Nanobody mutations against a Polynucleobacter HAD domain-containing protein

The surface covered by the binder, a nanobody, was a patch of helices and loops on a HAD domain-containing protein from Polynucleobacter. Every structure and effect on binding described here was computed, and none was measured.

Target sequence: MASQPSKKLLFLDFDGVLHPTSAHGQGLLSKAPLLEAITDEDCRIILSTSWRFQYSLEELCAKLPEKVSIKVIGMTGAPYIGKHSRYYEIISYVSQLDCKPVQWRALDDAYWEFPVGCPELIRCNPNTGITEREISLLNGWLGTSSQVPAL

Starting binder sequence: QVKLEESGGGLVQAGGSLRLSCAASERLSDNSIMAWFRQAPGAEREFVAVIGWRTGNAYYADSVKGRFTISRDNAKVTVYLQMNNLKREDTAVYFCAVLPISSRFGPYDDFDYWGQGTQVTVSS

Structure prediction before any mutation:
């Protein structure tokens, strides 16, 4: 028994991800139930949405389906000022974790807030929000081994 | 268009306190975000603190946690920065900023309106 799984984190945006950017009122967060199909019970969610400036973590969790909200363990902190702001907000969160190494993915439509070709970004279509495609990509990643090679 | 006016800066001895104010010229929507930034001579502008207008949720840079407190008064459309236990490295021009609506643009688009700044100088 030589390996330990690394922690897998999903950084979750809301606008353009859990609903199209055109959504209002009852359409907000309409795609959140798709996240119930995440199969890895050890995956945890960090909220990386600008809604964190307007709602508490408890309020944000209350807006999500229960099966999703039980996976939420926090939210990103202070805004980063500069290029690739969302990416550096995520890196700041990861850098302060006690449990390393950490693997992560982001669901986000704002590709310009990440370095070009960022492998951790699952780029969402802001005109639809997430679909079964993004869920399949997440579950594919969650099924991979997180073992650290000896050499 | 929102105009922001900072006040309360000045010269203070290390270990002392100052309170900065930033008054907005018009009412802000509930989804607005107000923030303080600072820029020391020869340095890039850095984030200090941010507050959500509706909830009062606050976030701080690590360098100021435990010493600075951001707050707001919705009726006066004003944000405050209480700065305690000031250090020489806190010397900077402090800027108030607001992001009234969108979070989807780059960092300069995220904060659409900025004040002119107020100088804080911490002496030994």
């Amino acid at each position: 028994m030589a390996s330990q799984p690394s922690k897998k984190l999903l950084f979750l945006d809301f606008d353009g991800v859990l609903h199209p950017t055109s959504a209002h009122g009852q359409g907000l967060l309409s795609k959140a139930p798709l996240l119930e199909a995440i199969t890895d019970e050890d995956c945890r969610i960090i909220l990386s949405t600008s809604w964190r400036f307007q709602y508490s973590l408890e309020e944000l969790c209350a807006k999500l389906p229960e099966k999703v909200s039980i996976k939420v363990i926090g939210m990103t902190g202070a805004p980063y000022i500069g290029k690739h702001s969302r990416y550096y907000e995520i890196i700041s969160y990861v850098s302060q974790l006690d449990c390393k190494p950490v693997q992560w993915r982001a669901l986000d439509d704002a590709y310009w807030e990440f370095p070009v070709g960022c492998p951790e970004l699952i780029r969402c279509n802001p005109n639809t929000g997430i679909t079964e495609r993004e869920i399949s990509l997440l579950n594919g990643w969650l099924g991979t081994s997180s073992q650290v090679p000896a050499l | 268009q929102v105009k922001l006016e900072e006040s309360g800066g000045g010269l203070v001895q290390a270990g002392g306190s100052l309170r900065l104010s930033c008054a907005a010229s018009e009412r802000l929507s509930d989804n607005s975000i107000m923030a303080w930034f600072r820029q020391a001579p020869g340095a890039e502008r850095e984030f200090v603190a941010v507050i959500g207008w509706r909830t009062g949720n606050a976030y701080y840079a690590d360098s100021v946690k435990g010493r600075f407190t951001i707050s707001r008064d919705n009726a006066k459309v004003t944000v405050y920065l209480q700065m305690n236990n000031l250090k020489r490295e806190d010397t900077a021009v402090y800027f108030c900023a607001v992001l009234p609506i969108s979070s989807r643009f780059g960092p300069y688009d995220d904060f659409d309106y900025w004040g002119q700044g107020t100088q804080v100088t911490v002496s030994s």

Numbering runs sequentially along each chain, not by an antibody scheme. At the start, CDR1 and CDR2 gathered around target R52, F53, Q54 and Y55, with a salt bridge to target E59. CDR2 and the framework covered the target loop from G77 to I81, while CDR3 reached target D109. Each variant was made from the working design, the best so far, and compared with it. All mutations were in the binder.

1. Consider Y59→F + F105→Y, which was predicted to improve binding. In CDR2, Y59 had hydrogen-bonded to the backbone of target R52 and packed against R52, F53, G77 and A78. F59 gave up the bond but kept the packing, suggesting that the ring mattered more than its hydroxyl. In CDR3, F105 had only grazed target W112 and E113, whereas Y105 packed against W112. Either mutation could have supplied the gain, and both entered the working design.

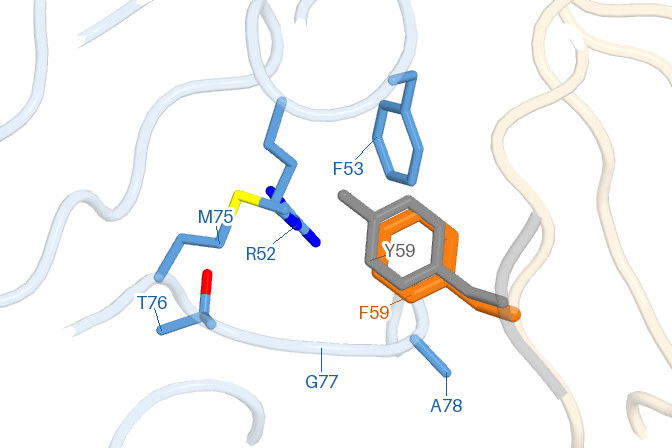
Y59→F beside target R52, F53, G77 and A78, with the old side chain gray, the new one orange and target residues blue. Each close-up shows one of several predicted models, with close polar atoms joined by dashes; only those that persist from model to model count as bonds in the text.

2. The binder was given S32→D + R104→Q, and the predicted outcome was a decline in binding. S32 in CDR1 had made a backbone hydrogen bond to target Q54, which D32 merely brushed. R104 in CDR3 had lain against target D15 and T21, but Q104 held no steady contact, and binder Y105 lost its packing on target W112. The shorter, neutral glutamine may have been a poor partner for the acidic D15. Neither mutation was kept.

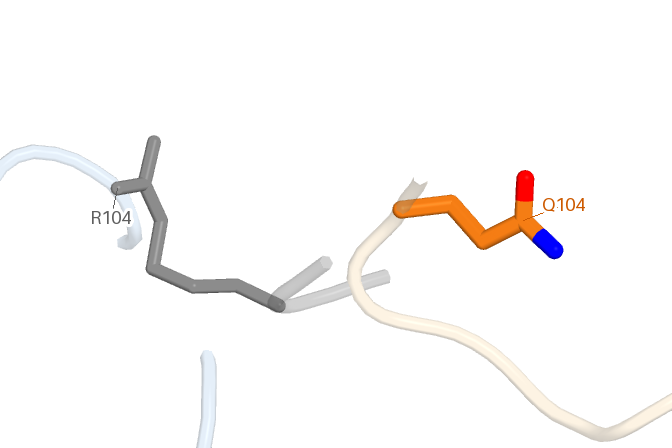
R104→Q, with the old binder laid onto the new pose and no target residue near enough to draw.

3. D30→Y + V50→H on this target: probable severe impairment of binding. D30 in CDR1 had only skimmed target Q54, while V50 in CDR2 had packed against target P79. The variant could not be placed on the target with confidence, so its contacts were unknown. A larger, polar histidine may have fitted badly against the proline, though the tyrosine could also have been responsible. Both were dropped.

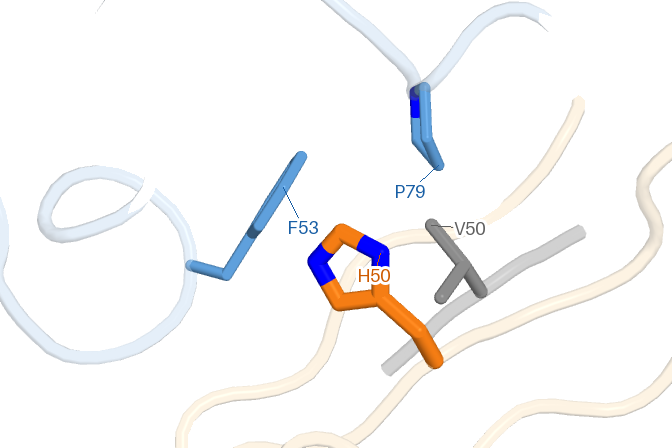
V50→H beside target F53 and P79.

4. With I33→R + R54→Y, the binder was predicted to bind far less avidly. I33 in CDR1 had rested on target F53. R54 in CDR2 had hydrogen-bonded with target Q54, packed against Y55 and formed the salt bridge to E59. No reliable pose emerged, but the pair plausibly put a charge into a hydrophobic contact while removing one that the target complemented. The working design stood.

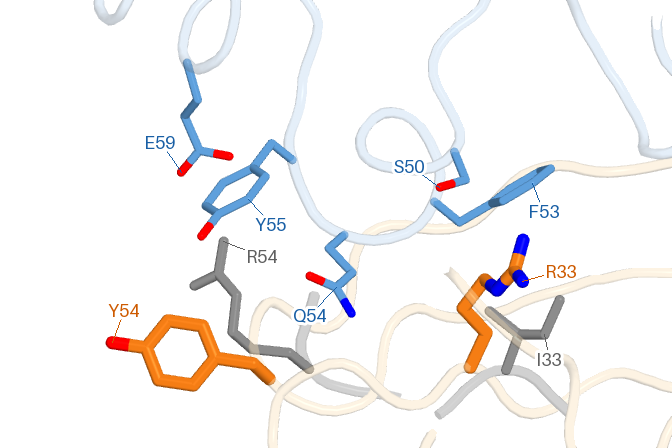
R54→Y and I33→R with target F53, Q54, Y55 and E59.

5. Y108→H rendered the binder more potent at binding, by prediction. In CDR3, Y108 had simply packed against target E113. H108 both packed against and hydrogen-bonded to target S85, E89 and E113. The compact imidazole, with its hydrogen-bonding nitrogens, apparently suited this polar, acidic cluster better than the longer phenol did. As the only mutation, it accounted for the gain and was carried forward.

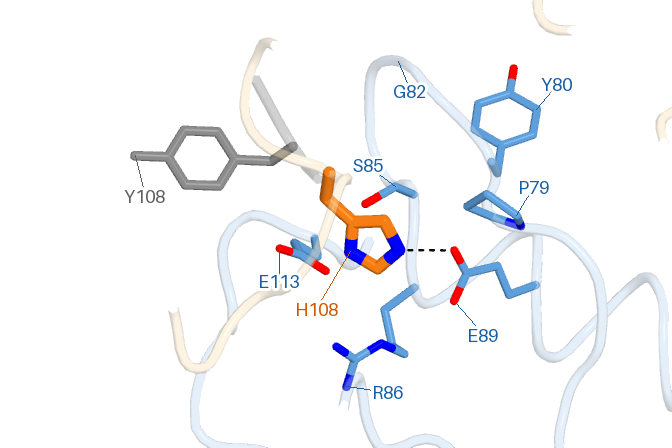
Y108→H among target S85, E89 and E113.

6. Consider N57→E + F59→M, which was expected to worsen binding greatly. In CDR2, N57 had hydrogen-bonded to the backbone of target R52 and Y55, whereas E57 only grazed target S56. M59 kept F59's packing on target F53 and G77 but lost R52 and A78. The pose shifted: binder T55, R104 and Y105 lost contacts, while S32, P107 and W114 gained some. Glutamate cannot donate hydrogen bonds as asparagine does, and methionine lacks a flat ring, so either could have loosened CDR2. Neither was retained.

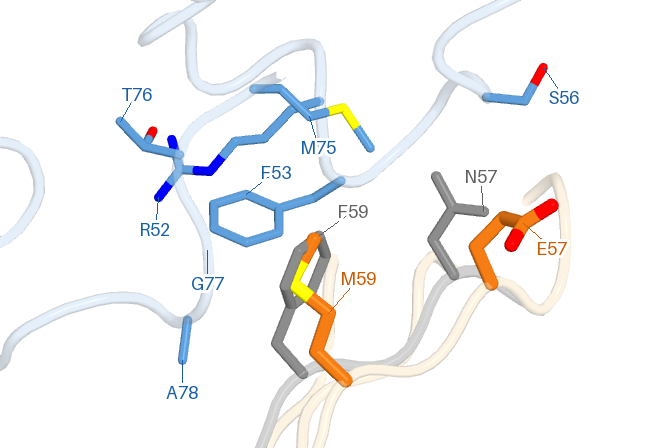
F59→M and N57→E near target R52, F53, S56, G77 and A78.

7. The binder received D30→S + G52→W, and the computed outcome was a steep decline in binding. D30 in CDR1 had lightly touched target Q54, and G52 in CDR2 had done the same with target F53. The variant had no trustworthy pose. Tryptophan may have found no room where glycine had sat, although the serine's effect was not separated from it. Both were discarded.

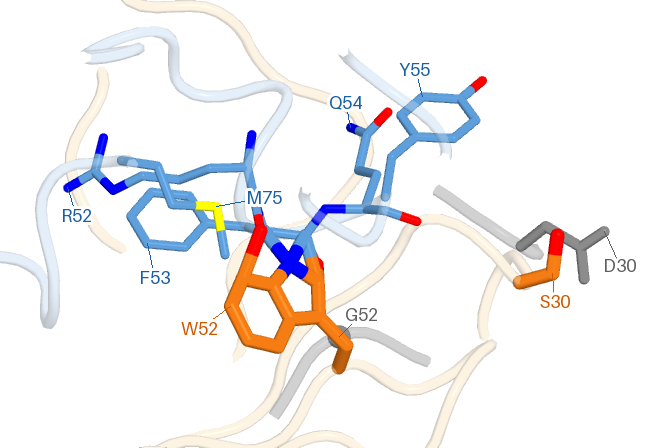
G52→W and D30→S near target R52, F53 and Q54.

8. N31→V + R54→I on this target: probable heavy loss of binding. N31 in CDR1 had made a backbone hydrogen bond to target Q54, and R54 had engaged target Q54, Y55 and E59. The complex could not be modelled confidently. Isoleucine could not have preserved the salt bridge, a likely cost, but the valine may have contributed too. The pair was set aside.

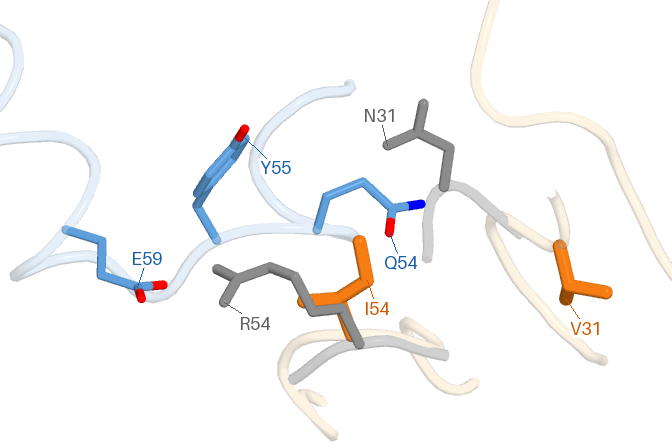
R54→I and N31→V by target Q54, Y55 and E59, with the variant laid onto the earlier design's pose.

9. With S102→V, the binder was predicted to bind more avidly. S102 in CDR3 had made no lasting contact. V102 brushed target F53 and Q54, and binder F59 extended its packing to target M75. A small hydrophobic side chain may have sat more comfortably beside F53, though such light contact explained the gain only in part. V102 joined the working design.

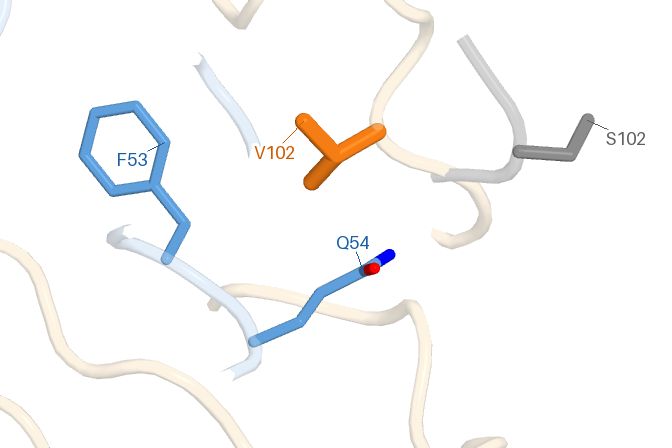
S102→V near target F53 and Q54, with the old binder laid onto the new pose.

10. V50→L rendered the binder less potent in the prediction. V50 in CDR2 had packed against target P79. L50 reached target F53 as well, but binder N31 lost its packing on target Q54. The extra bulk may have nudged the binder away from contacts elsewhere, which would also fit the earlier result with histidine here. Valine stayed.

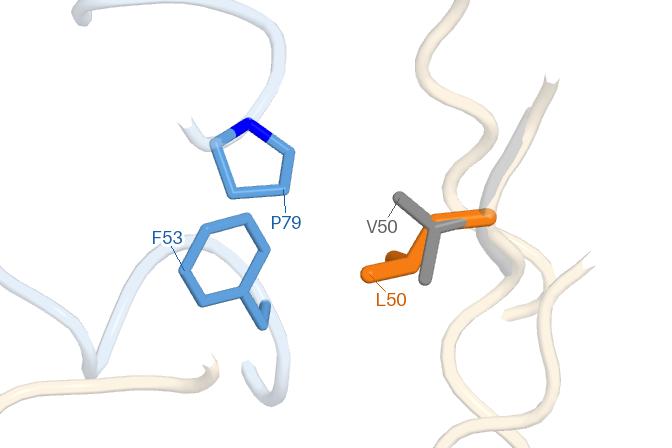
V50→L beside target F53 and P79.

11. Consider L99→I + P100→L, which was computed to improve binding. Neither CDR3 position held a steady contact with the target before or after, and binder T55 and N57 both lost their contacts with target Y55. The contacts therefore did not explain the gain; replacing the proline may have changed how the loop settled. Both mutations were carried forward.

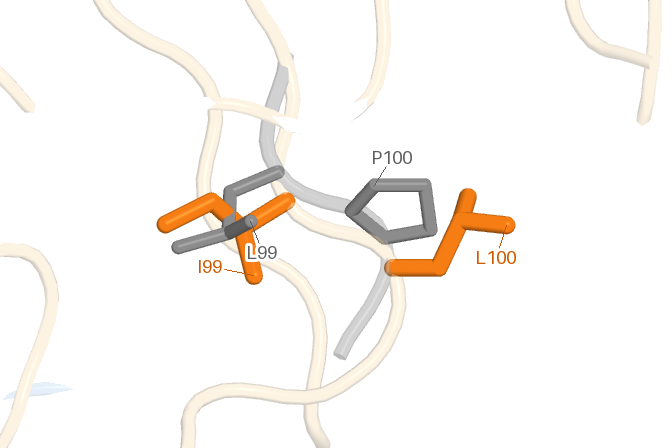
L99→I and P100→L, with no target residue near enough to draw.

12. The binder was given T55→V + D109→I, and the predicted outcome was essentially no change in binding. In CDR2, T55 had skimmed target Q54 and E59, and V55 added only light touches on target Y55 and S56. In CDR3, binder D109 had grazed target I81, whereas I109 packed against target F53 and P79. Binder N57 regained its bond to target Y55, but binder R104, Y105 and P107 lost contacts with target S50, A110 and F53, respectively. The new packing seemed to displace existing CDR3 contacts, and the working design was unchanged.

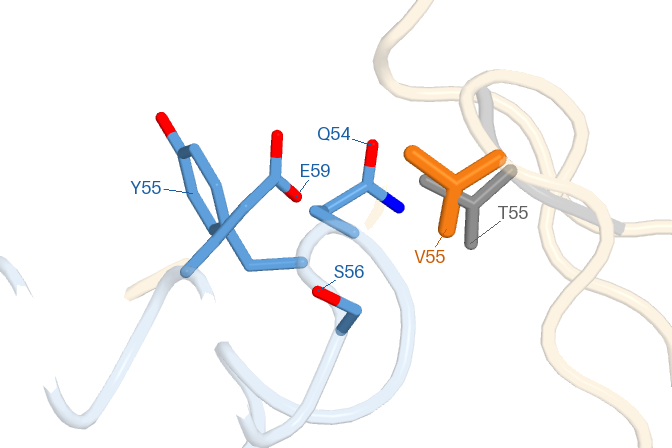
T55→V near target Q54, Y55, S56 and E59.

13. R54→K + F59→Y on this target: probable impairment of binding. K54 kept the positive charge but only brushed target Q54 and Y55, losing arginine's hydrogen bond and its salt bridge to E59. Y59 restored the bond to the backbone of target R52 but lost M75, and binder N57 bonded to target Y55 again. Charge alone apparently could not reproduce arginine's contacts, though the decline could not be assigned to either mutation. Neither was adopted.

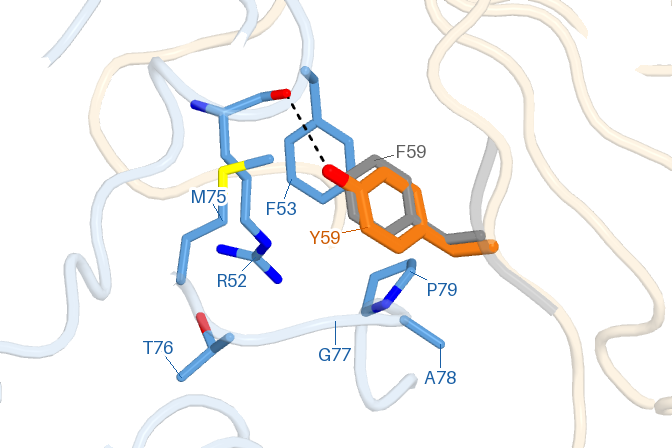
F59→Y beside target R52, F53, M75, G77 and A78.

14. With N57→F, the binder was expected to bind far less avidly. N57 in CDR2 had hydrogen-bonded to the backbone of target R52, while F57 packed against target M75 instead. Like glutamate before it, phenylalanine had no side-chain donor, which suggested that this position needed a small polar group able to meet the target backbone. Asparagine remained.

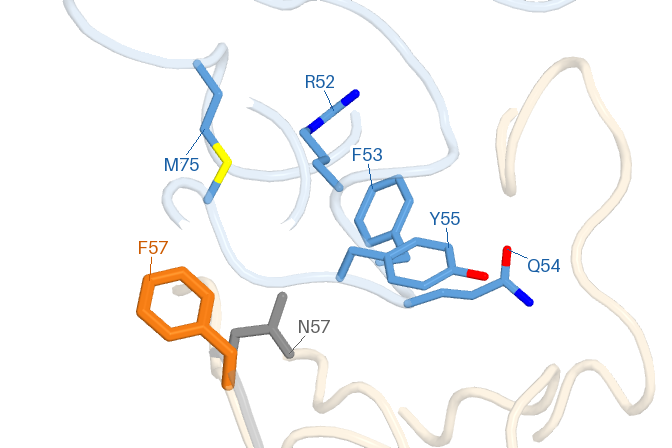
N57→F near target R52, Y55 and M75.

15. R54→V rendered the binder far less potent, as modelled. V54 made no steady contact, forfeiting arginine's hold on target Q54, Y55 and E59. New contacts from binder T55, N57 and D62, to target Q54, Y55 and Q96 respectively, did not compensate. This lone mutation showed that the position mattered in its own right, probably through arginine's reach and its charged, hydrogen-bonding tip. R54 was retained.

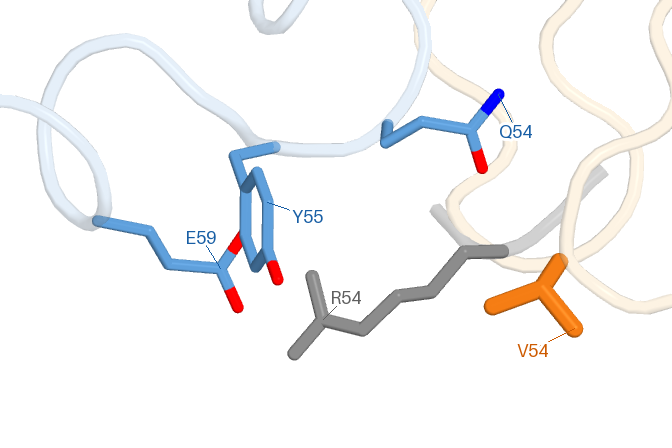
R54→V beside target Q54, Y55 and E59.

16. Consider F59→Y + P107→A, which was predicted to worsen binding sharply. Y59 hydrogen-bonded to the backbone of target R52 but no longer packed against R52 or M75. P107 in CDR3 had rested on target F53 and P79, whereas A107 only grazed target S85. Binder N57 regained target Y55, but binder R104 lost its backbone bond to target S50, and binder H108 lost its packing on target S85 and its bond to E89. Losing the rigid proline may have unsettled CDR3, although it was not tested alone. Both mutations were dropped.

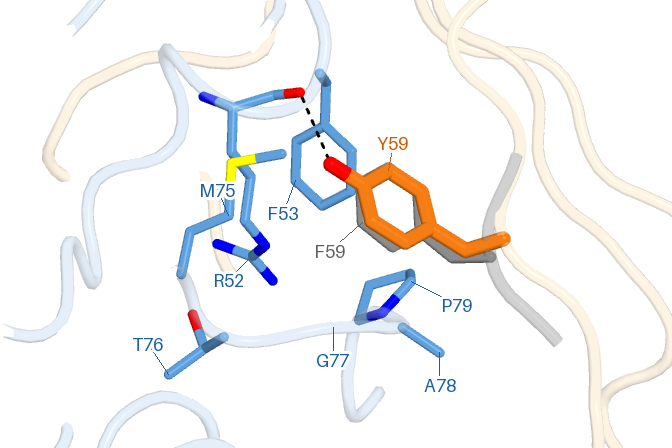
F59→Y near target R52, F53, M75, G77 and A78.

The best design overall was variant 11, carrying Y59→F + L99→I + P100→L + S102→V + F105→Y + Y108→H. It had a confidently modelled interface and was predicted to bind far better than the starting binder.

Final binder sequence: QVKLEESGGGLVQAGGSLRLSCAASERLSDNSIMAWFRQAPGAEREFVAVIGWRTGNAFYADSVKGRFTISRDNAKVTVYLQMNNLKREDTAVYFCAVILIVSRYGPHDDFDYWGQGTQVTVSS

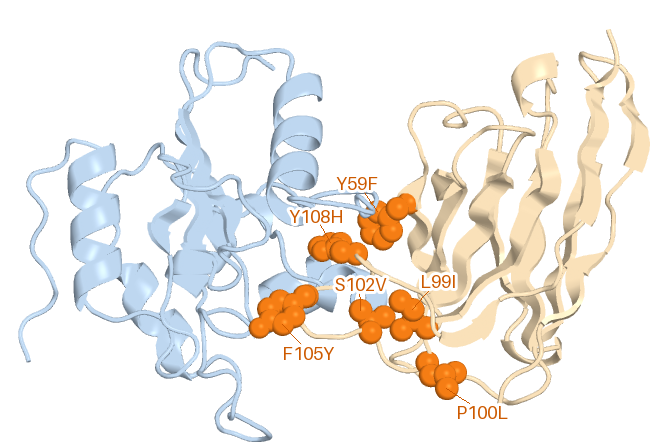
The whole final complex, with the target pale blue, the binder pale orange and side chains that differ from the start as orange spheres.

The predictions favored a hydrophobic core with specific polar contacts around it. In the core, binder F59 covered target R52, F53, M75, G77 and A78, binder P107 lay on target F53 and P79, and a compact V50 met target P79. Framework F37 and F47, never varied, covered target I81, A78 and P79.

Around that core, the best-supported choices were arginine at binder 54 for target Q54, Y55 and E59, asparagine at 57 for the target R52 backbone, and histidine at 108 for target S85, E89 and E113. Valine was preferred to serine at 102. Binder R104 against target D15 and T21, Y105 against target A110 and W112, and N31 against target Q54 also carried the interface, but were only mutated in pairs, as were positions 59 and 107.

The predictions argued against replacing binder R54 or N57 and against enlarging V50. Less certainly, they disfavored bulk at binder 52, charge at 33 and removal of P107. Extra hydrophobic packing brought no predicted benefit where it displaced established contacts.